Target, a bacterial MoaD/ThiS family protein: MALKIEVEFSPVFQTAFQSSSVLIELDEDEGTVKGLLRRLSSESEGKITSLLFEEGSDSVLPGLMVMVNNRMFTGPALNEQVVHLRDEDRVSLLYFVSGG

Starting antibody Fv: VH: QVQLQESGPGLVKPSQTLSLTCTVSGYINDLLAYDNWIRQHPGKGLEWIGYIDYDGDTSYNPSLKSRVTISRDTSKNQFSLKLSSVTAADTAVYYCAREQPIRFYWGQGTLVTVSS VL: DVVMTQSPLSLPVTLGQPASISCRSSQSLVNEYGLYYLEWFQQRPGQSPRLLIYGGPFRASGVPDRFSGSGSGTDFTLKISRVEAEDVGVYYCYQDYTSPFTFGQGTKLEIK

The predicted pose of the binder on its target:
Amino acid sequence: MALKIEVEFSPVFQTAFQSSSVLIELDEDEGTVKGLLRRLSSESEGKITSLLFEEGSDSVLPGLMVMVNNRMFTGPALNEQVVHLRDEDRVSLLYFVSGG
Amino acid sequence: QVQLQESGPGLVKPSQTLSLTCTVSGYINDLLAYDNWIRQHPGKGLEWIGYIDYDGDTSYNPSLKSRVTISRDTSKNQFSLKLSSVTAADTAVYYCAREQPIRFYWGQGTLVTVSS
Amino acid sequence: DVVMTQSPLSLPVTLGQPASISCRSSQSLVNEYGLYYLEWFQQRPGQSPRLLIYGGPFRASGVPDRFSGSGSGTDFTLKISRVEAEDVGVYYCYQDYTSPFTFGQGTKLEIK
Repeated sequence: MALKIEVEFSPVFQTAFQSSSVLIELDEDEGTVKGLLRRLSSESEGKITSLLFEEGSDSVLPGLMVMVNNRMFTGPALNEQVVHLRDEDRVSLLYFVSGG
Repeated sequence: QVQLQESGPGLVKPSQTLSLTCTVSGYINDLLAYDNWIRQHPGKGLEWIGYIDYDGDTSYNPSLKSRVTISRDTSKNQFSLKLSSVTAADTAVYYCAREQPIRFYWGQGTLVTVSS
Repeated sequence: DVVMTQSPLSLPVTLGQPASISCRSSQSLVNEYGLYYLEWFQQRPGQSPRLLIYGGPFRASGVPDRFSGSGSGTDFTLKISRVEAEDVGVYYCYQDYTSPFTFGQGTKLEIK
């Protein structure tokens, strides 16, 4: 069963996708936040990988923040625990860049 | 682990230009970085001087604006402060700091004394 | 310019007791996601500042859980649940929402 995830991007990601959002269908075995991040890296043809993961690693960069519906997860939290997604979840990819 | 180190003269004469360099070493990740200069007058609080951001854009404290230049040399992992026309009021400990999402790295600080 | 006003400026505390430091900004520091461009720094005597709290309530890496941040709108609080001797120093709030970035005046915490 596929999960339909709506992904919203902060501006730093929008250039790679040329959109403020995308709809992603995940397989059940990809149904985690990290699974979504891996898929988004692939969908961007690697263009956003350096914004998501440490080089050569599946470790999420500490500055990335991911909002799932109304819950915020930091990069370190995503490296410490598995966060599962459900069908029709809304996910926002954020960086807090100084200057609002 | 990231390390920042200020270098430059500790004594500057009035009317001269204060010039400091910050060298970033260790694990070098400059993703979305704002490279800041911040100072602390003797016995006082912290005062933001300005930054150079990841796009190379600068912003300066209006109280210092025409006297400040911040620049970067990415090939050396350095960024620099120039403060022109100094007076005794510019005597302070000067810190460099790299500000990134959820990270804020500080240098050790260097005392610069402005005196005749 | 965003003015950051701290209270109190001097905070003597008995060891093991809680401490609370207030910071008020002259304008809202929140973005559309409900996160605040508000940081707390600790400066121990003779040392460089270090990051304690970022984004409003989030604890930086390596910071003990006795430190917590909270607030809404323009009013922010740093709390230490049980003060230890190593907590002596000056605490600053800082906004990086809009340039010029600004610090509060600092709160000197000391053991009485």

The site centres on the target's C-terminal tail, Phe96 to Gly100, which lies between VH and VL. Around it are strand residues Met65, Met72, Leu94 and Tyr95, a loop carrying Pro62 and Gly63, and helical Val12. Antibody residues are labelled VH or VL and numbered sequentially along each chain; unlabelled residues belong to the target. The structures and the direction of every binding change are computed, with no measurement to confirm them. Each candidate is compared with the parent, the best design up to that point.

## Candidate 1

VH Y34T replaces a tyrosine that lies against Ser98 and hydrogen-bonds to its backbone. VH P101H replaces a proline resting on Gly63, Tyr95 and Phe96. The result is a predicted gain, and both mutations carry forward.

VH Thr34 only grazes Ser98, but VH His101 packs against Leu61 and hydrogen-bonds to Tyr95, something proline's side chain cannot do. VH Leu32 also reaches Leu51, and VH Arg103 forms a salt bridge with Glu54. These additions plausibly outweigh the lost contacts, though neither mutation is tested alone.

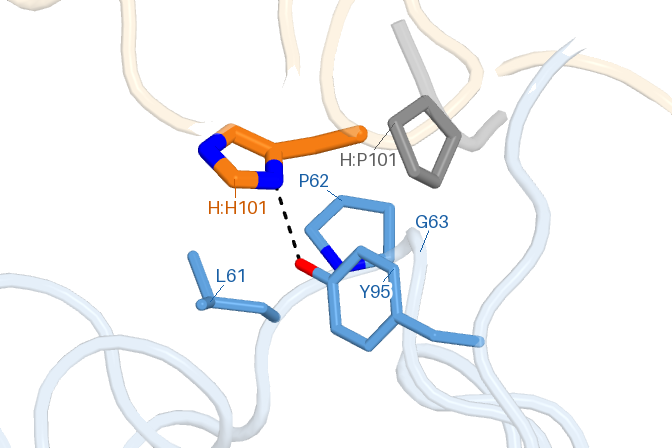
VH P101H near Leu61, Pro62, Gly63 and Tyr95, with the old binder laid onto the new pose, the old side chain gray, the new one orange and the target blue. The close-ups each come from a single predicted structure, whose polar contacts are dashed; the text goes by what most predictions agree on, which may be fewer bonds.

## Candidate 2

VH L32Q changes the leucine nestled among Val12, Leu51, Tyr95 and Val97, while VL F101L changes the ring against Ser98 and Gly99. The predicted loss is large.

No reliable pose emerges, so the new contacts are unknown. A polar amide probably suits that hydrophobic cluster poorly, but losing the ring may matter too.

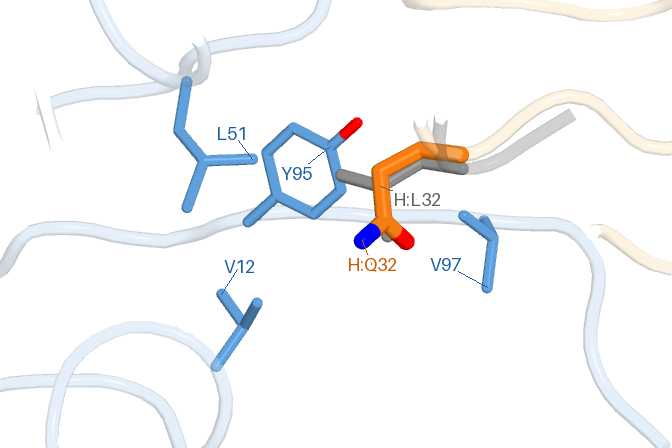
VH L32Q beside Val12, Leu51, Tyr95 and Val97.

## Candidate 3

The mutations are VH R103N, at the Glu54 salt bridge; VL Y33M, where tyrosine covers Met67, Met72 and Leu94; and VL Y97S, where tyrosine packs on Gly100 and shares a backbone hydrogen bond with it. This candidate comes out behind in the prediction.

VH Asn103 finds no lasting partner, VL Met33 keeps only Leu94, and VL Ser97 keeps only the backbone bond. VH His101 also loses Leu61 and its Tyr95 bond. New packing elsewhere, on Met65, Met72 and Thr74, apparently fails to compensate.

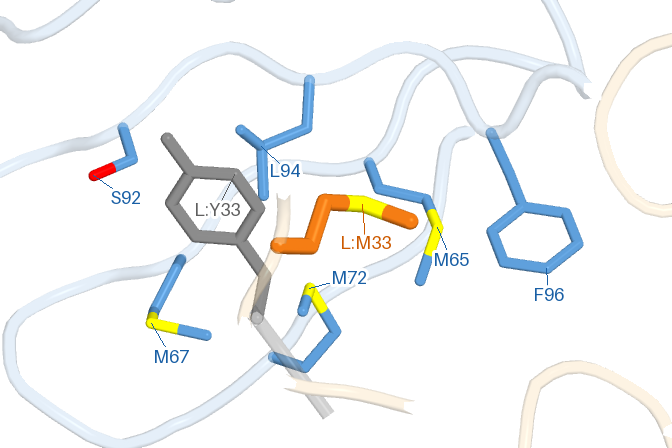
VL Y33M with Met65, Met67, Met72, Leu94 and Phe96.

## Candidate 4

VH R103Y replaces the arginine paired with Glu54. VL D96Y and VL F101Q replace residues that both contact Ser98 and Gly99, the aspartate bonding to Gly99 backbone to backbone. The candidate falls far behind in the prediction.

The complex cannot be placed with confidence. Tyrosine may crowd the tail, and the salt bridge is no longer possible, but the causes cannot be separated.

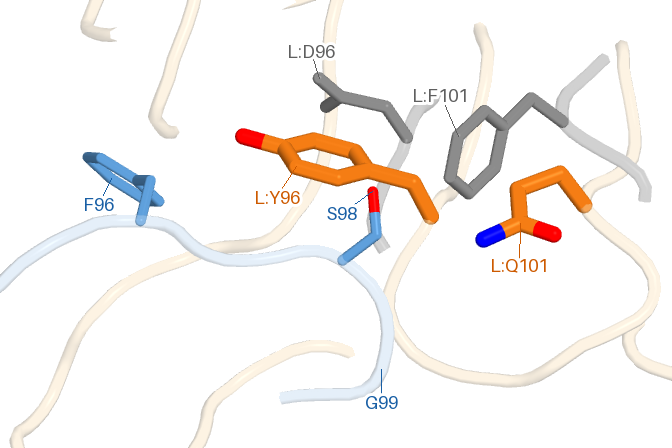
VL D96Y and VL F101Q around Phe96, Ser98 and Gly99.

## Candidate 5

VH H101N alters the contact with Leu61 and Tyr95, VL Y37M the ring against Phe96 and Gly100, and VL E39W a glutamate that just brushes Phe96. Together they give a large predicted loss.

There is no trustworthy pose to inspect. Removing rings that meet the target while adding a bulky tryptophan near Phe96 could distort the tail's seat.

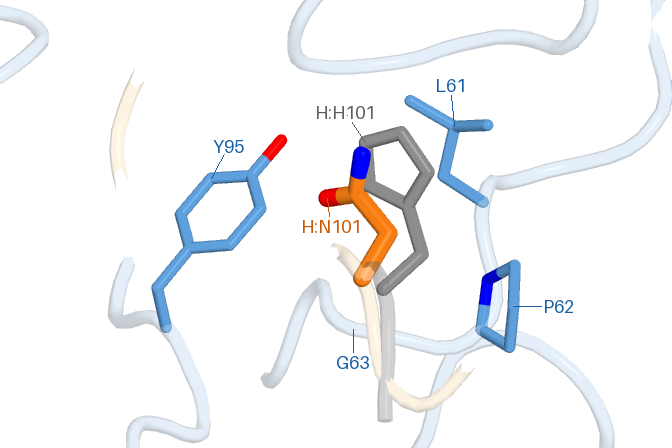
VH H101N alongside Leu61, Pro62, Gly63 and Tyr95.

## Candidate 6

VH L32F enlarges the residue among Val12, Leu51, Tyr95 and Val97, and VL Y37N shrinks the one against Phe96 and Gly100. The prediction puts this pair well behind the parent.

The binding geometry is again uncertain. Phenylalanine might overfill its hollow, or asparagine might leave the tail unsupported.

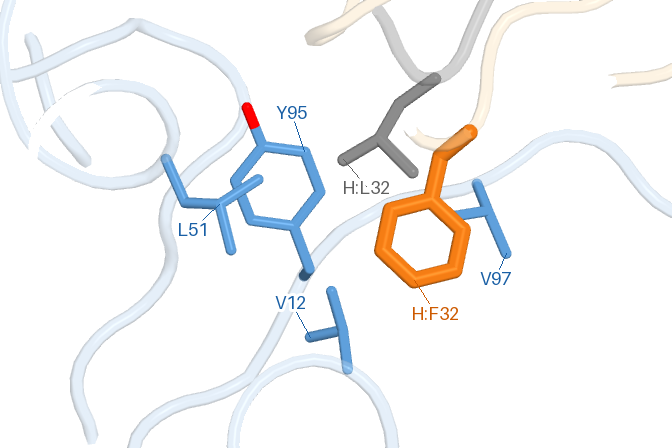
VH L32F among Val12, Leu51, Tyr95 and Val97.

## Candidate 7

VH E99V replaces a glutamate in light contact with Phe96 and Ser98. VH H101Y replaces the histidine that packs on Leu61 and bonds to Tyr95. A predicted loss follows.

VH Val99 skims Ser98. VH Tyr101 packs on Leu61, Gly63 and Tyr95 without the hydrogen bond, and VH Ile102 leaves Gly63. Histidine's polar geometry may be worth more than extra ring surface, although the lost glutamate could contribute.

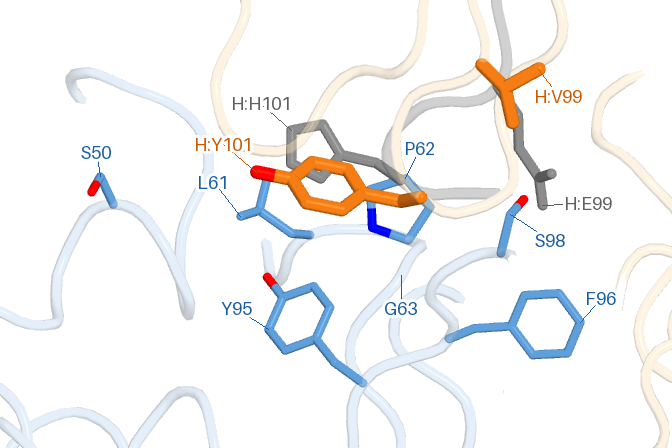
VH H101Y and VH E99V with Leu61, Gly63, Tyr95, Phe96 and Ser98.

## Candidate 8

VH L32F returns to the cluster of Val12, Leu51, Tyr95 and Val97, now with VL L35F, whose leucine touches Met65 and Phe96. The pair comes out behind in the prediction.

VH Phe32 keeps leucine's partners, whereas VL Phe35 holds Met65 but loses Phe96, a possible source of the cost. Because VH Phe32 permits a pose here, VL Y37N looks the likelier cause of candidate 6's larger loss.

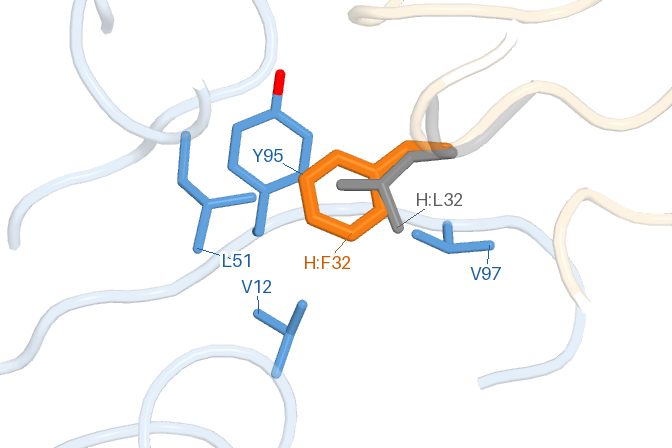
VH L32F set against Val12, Leu51, Tyr95 and Val97.

## Candidate 9

VH I102R replaces an isoleucine on Pro62, Gly63 and Phe96, and VH F104R a phenylalanine with no persistent target contact. The predicted gain is large, and this becomes the parent.

VH Arg102 packs on Gly63 and Phe96 and hydrogen-bonds to Ser98, using both its long aliphatic stem and its polar tip. VH Arg104 grazes Ser98, and VH His101 gains a backbone hydrogen bond with Gly63. The CDR-H3 loop seems better seated as a whole, though neither arginine can take sole credit.

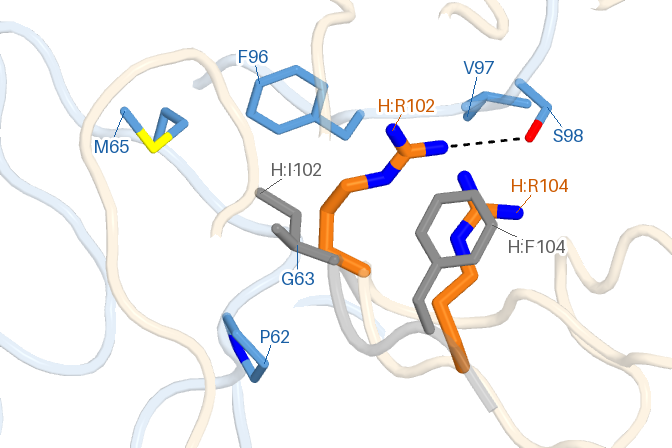
VH I102R and VH F104R near Pro62, Gly63, Phe96 and Ser98.

## Candidate 10

VL Y37H changes a tyrosine that packs on Phe96 and Gly100 and now bonds to the Val97 backbone. VL D96Q changes an aspartate hydrogen-bonded to Ser98 and, through its backbone, Gly99. Here the prediction is a large loss.

No convincing pose is found. Histidine lacks tyrosine's reach, and glutamine is longer than aspartate and uncharged, so either could upset the bonds along the tail.

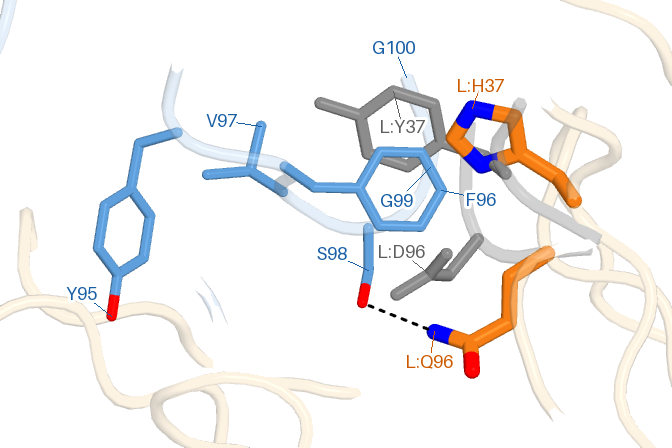
VL D96Q and VL Y37H along the stretch from Tyr95 to Gly100.

## Candidate 11

VH R102N replaces the arginine contacting Gly63, Phe96 and Ser98. It comes with VL Y36I, at the fringe of Phe96, and VL F58W, over Met65 and Thr74. Predicted binding is about level, and the parent stays.

VH Asn102 keeps the packing and trades the Ser98 bond for one to the Pro62 backbone. Both new VL residues retain their predecessors' contacts. One polar link may be standing in for another.

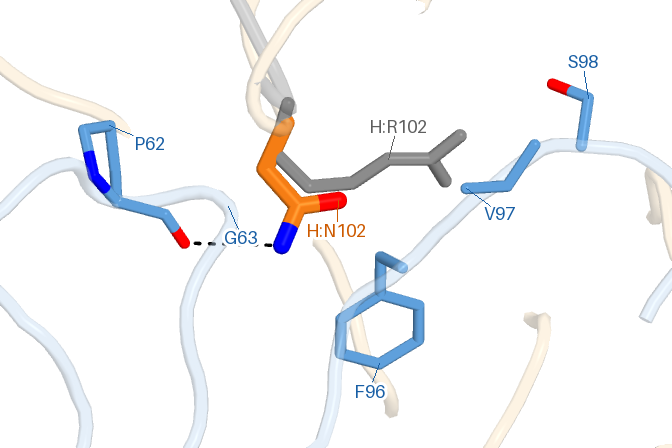
VH R102N with Pro62, Gly63, Phe96 and Ser98.

## Candidate 12

VL Y33P removes a ring from Pro11 and Leu94, and VL F101H changes the ring against Ser98 and Gly99. The prediction hardly moves, so neither is kept.

VL Pro33 retains Leu94, while VL His101 hydrogen-bonds to the Gly99 backbone. Gly100 shifts its packing from VL Tyr37 and VL Tyr97 to VH Tyr51 and VL Ser99. The gains and losses appear to balance.

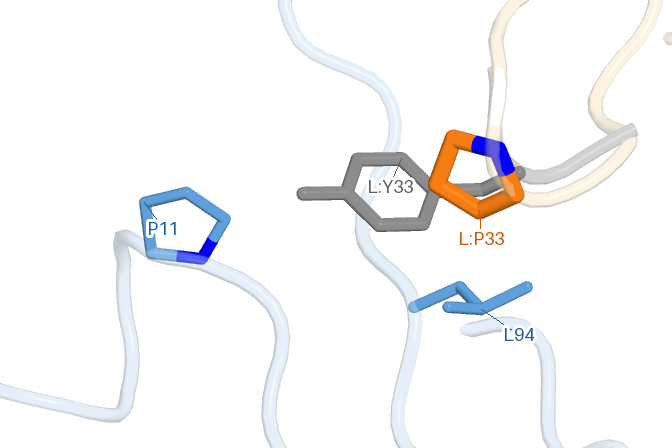
VL Y33P next to Pro11 and Leu94.

## Candidate 13

VH N29K changes a residue at the edge of Ser50. VL Y37R replaces the tyrosine contacting Phe96, Gly100 and the Val97 backbone. This candidate comes out far behind in the prediction.

VH Lys29 has no stable contact. VL Arg37 bonds to the Phe96 backbone and packs from Phe96 to Ser98, but VH Arg102 loses both Phe96 and its Ser98 bond. The arginines may compete for the same stretch of tail, so plentiful new contacts need not mean a better fit.

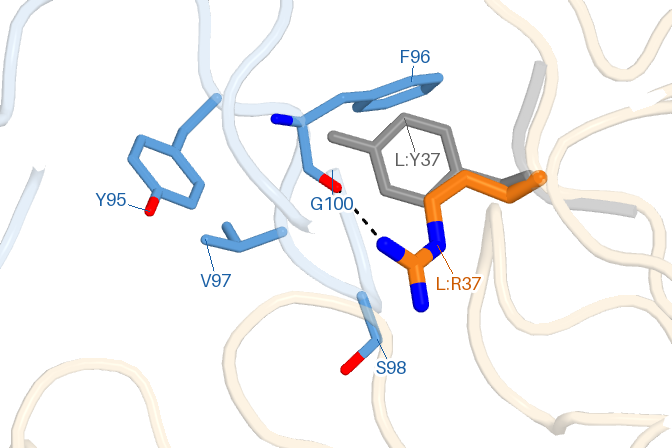
VL Y37R with Phe96, Val97, Ser98 and Gly100.

## Candidate 14

VH Y27T replaces a tyrosine without regular target contact, VH L32I the leucine among Val12, Leu51, Tyr95 and Val97, and VL Y36R a tyrosine grazing Phe96. The trio comes out ahead in the prediction and forms the new parent.

VH Thr27 brushes Glu55, VL Arg36 still only grazes Phe96, and VH Ile32 keeps the aliphatic partners while releasing Tyr95. These contacts do not explain the gain; loop shape or overall charge may contribute.

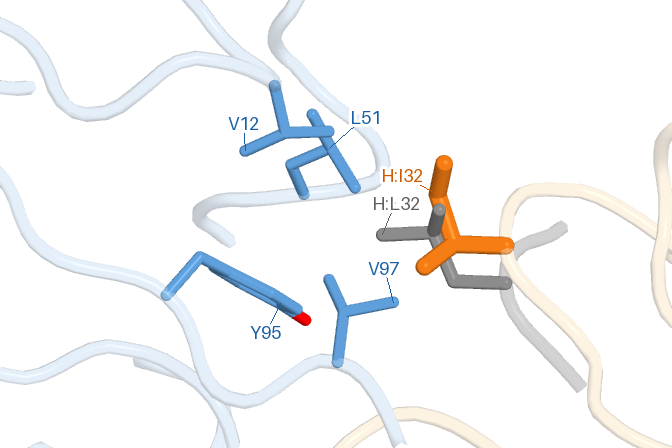
VH L32I beside Val12, Leu51, Tyr95 and Val97.

## Candidate 15

VH N29D alters the slight contact with Ser50, and VH L31M replaces a leucine against Ser50 and Leu51. There is essentially no predicted change, and the parent is retained.

VH Asp29 still skims Ser50, and VH Met31 packs on Leu51 alone. This rim seems to tolerate substitutions of similar size.

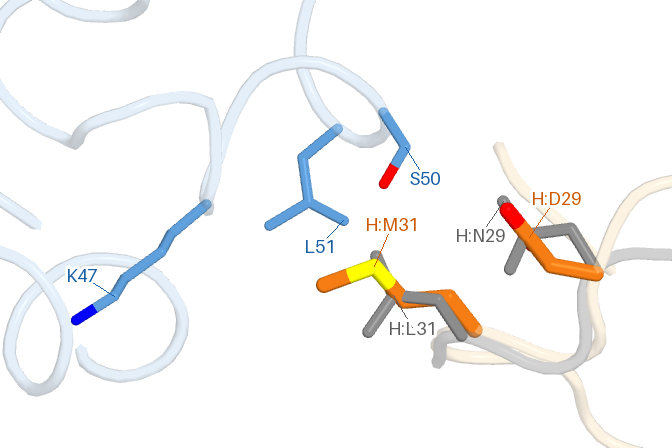
VH L31M and VH N29D near Lys47, Ser50 and Leu51.

## What the predictions favor

The best design overall is candidate 14: VH: QVQLQESGPGLVKPSQTLSLTCTVSGTINDLIATDNWIRQHPGKGLEWIGYIDYDGDTSYNPSLKSRVTISRDTSKNQFSLKLSSVTAADTAVYYCAREQHRRRYWGQGTLVTVSS VL: DVVMTQSPLSLPVTLGQPASISCRSSQSLVNEYGLRYLEWFQQRPGQSPRLLIYGGPFRASGVPDRFSGSGSGTDFTLKISRVEAEDVGVYYCYQDYTSPFTFGQGTKLEIK

It carries VH Y27T, L32I, Y34T, P101H, I102R and F104R, plus VL Y36R. Its modelled interface is confident, and it comes out far ahead of the start in the prediction.

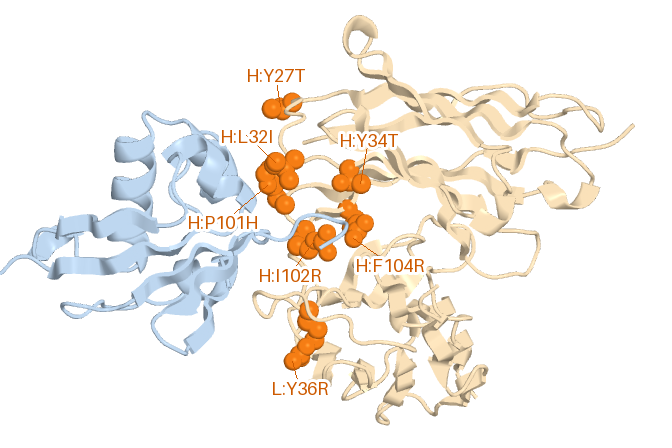
The final complex, with the target pale blue, the binder pale orange and side chains that differ from the start as orange spheres.

The predictions favor holding the tail with both packing and hydrogen bonds. VL Tyr37 covers Phe96 and Gly100 and bonds to the Val97 backbone, while VL Asp96 engages Ser98 and Gly99. Every candidate changing either suffers a large predicted loss, though always alongside other mutations. VL position 101 accommodates a ring, phenylalanine or histidine.

In CDR-H3, the favored arrangement is VH His101 bonding to Tyr95 and Gly63, a polar VH residue 102 that also packs on Phe96, and VH Arg103 paired with Glu54. VH Glu99 adds a bond to Ser98, and VH Arg104 accompanies the largest predicted gain. Branched aliphatic side chains suit VH position 32, against Val12, Leu51 and Val97, and VL position 35, against Met65, Leu94 and Phe96.

The changes to avoid, as far as these combined mutations show, are polar or bulkier residues at those hydrophobic contacts, loss of the Glu54 salt bridge, and substitutions that crowd the tail or strip away its support.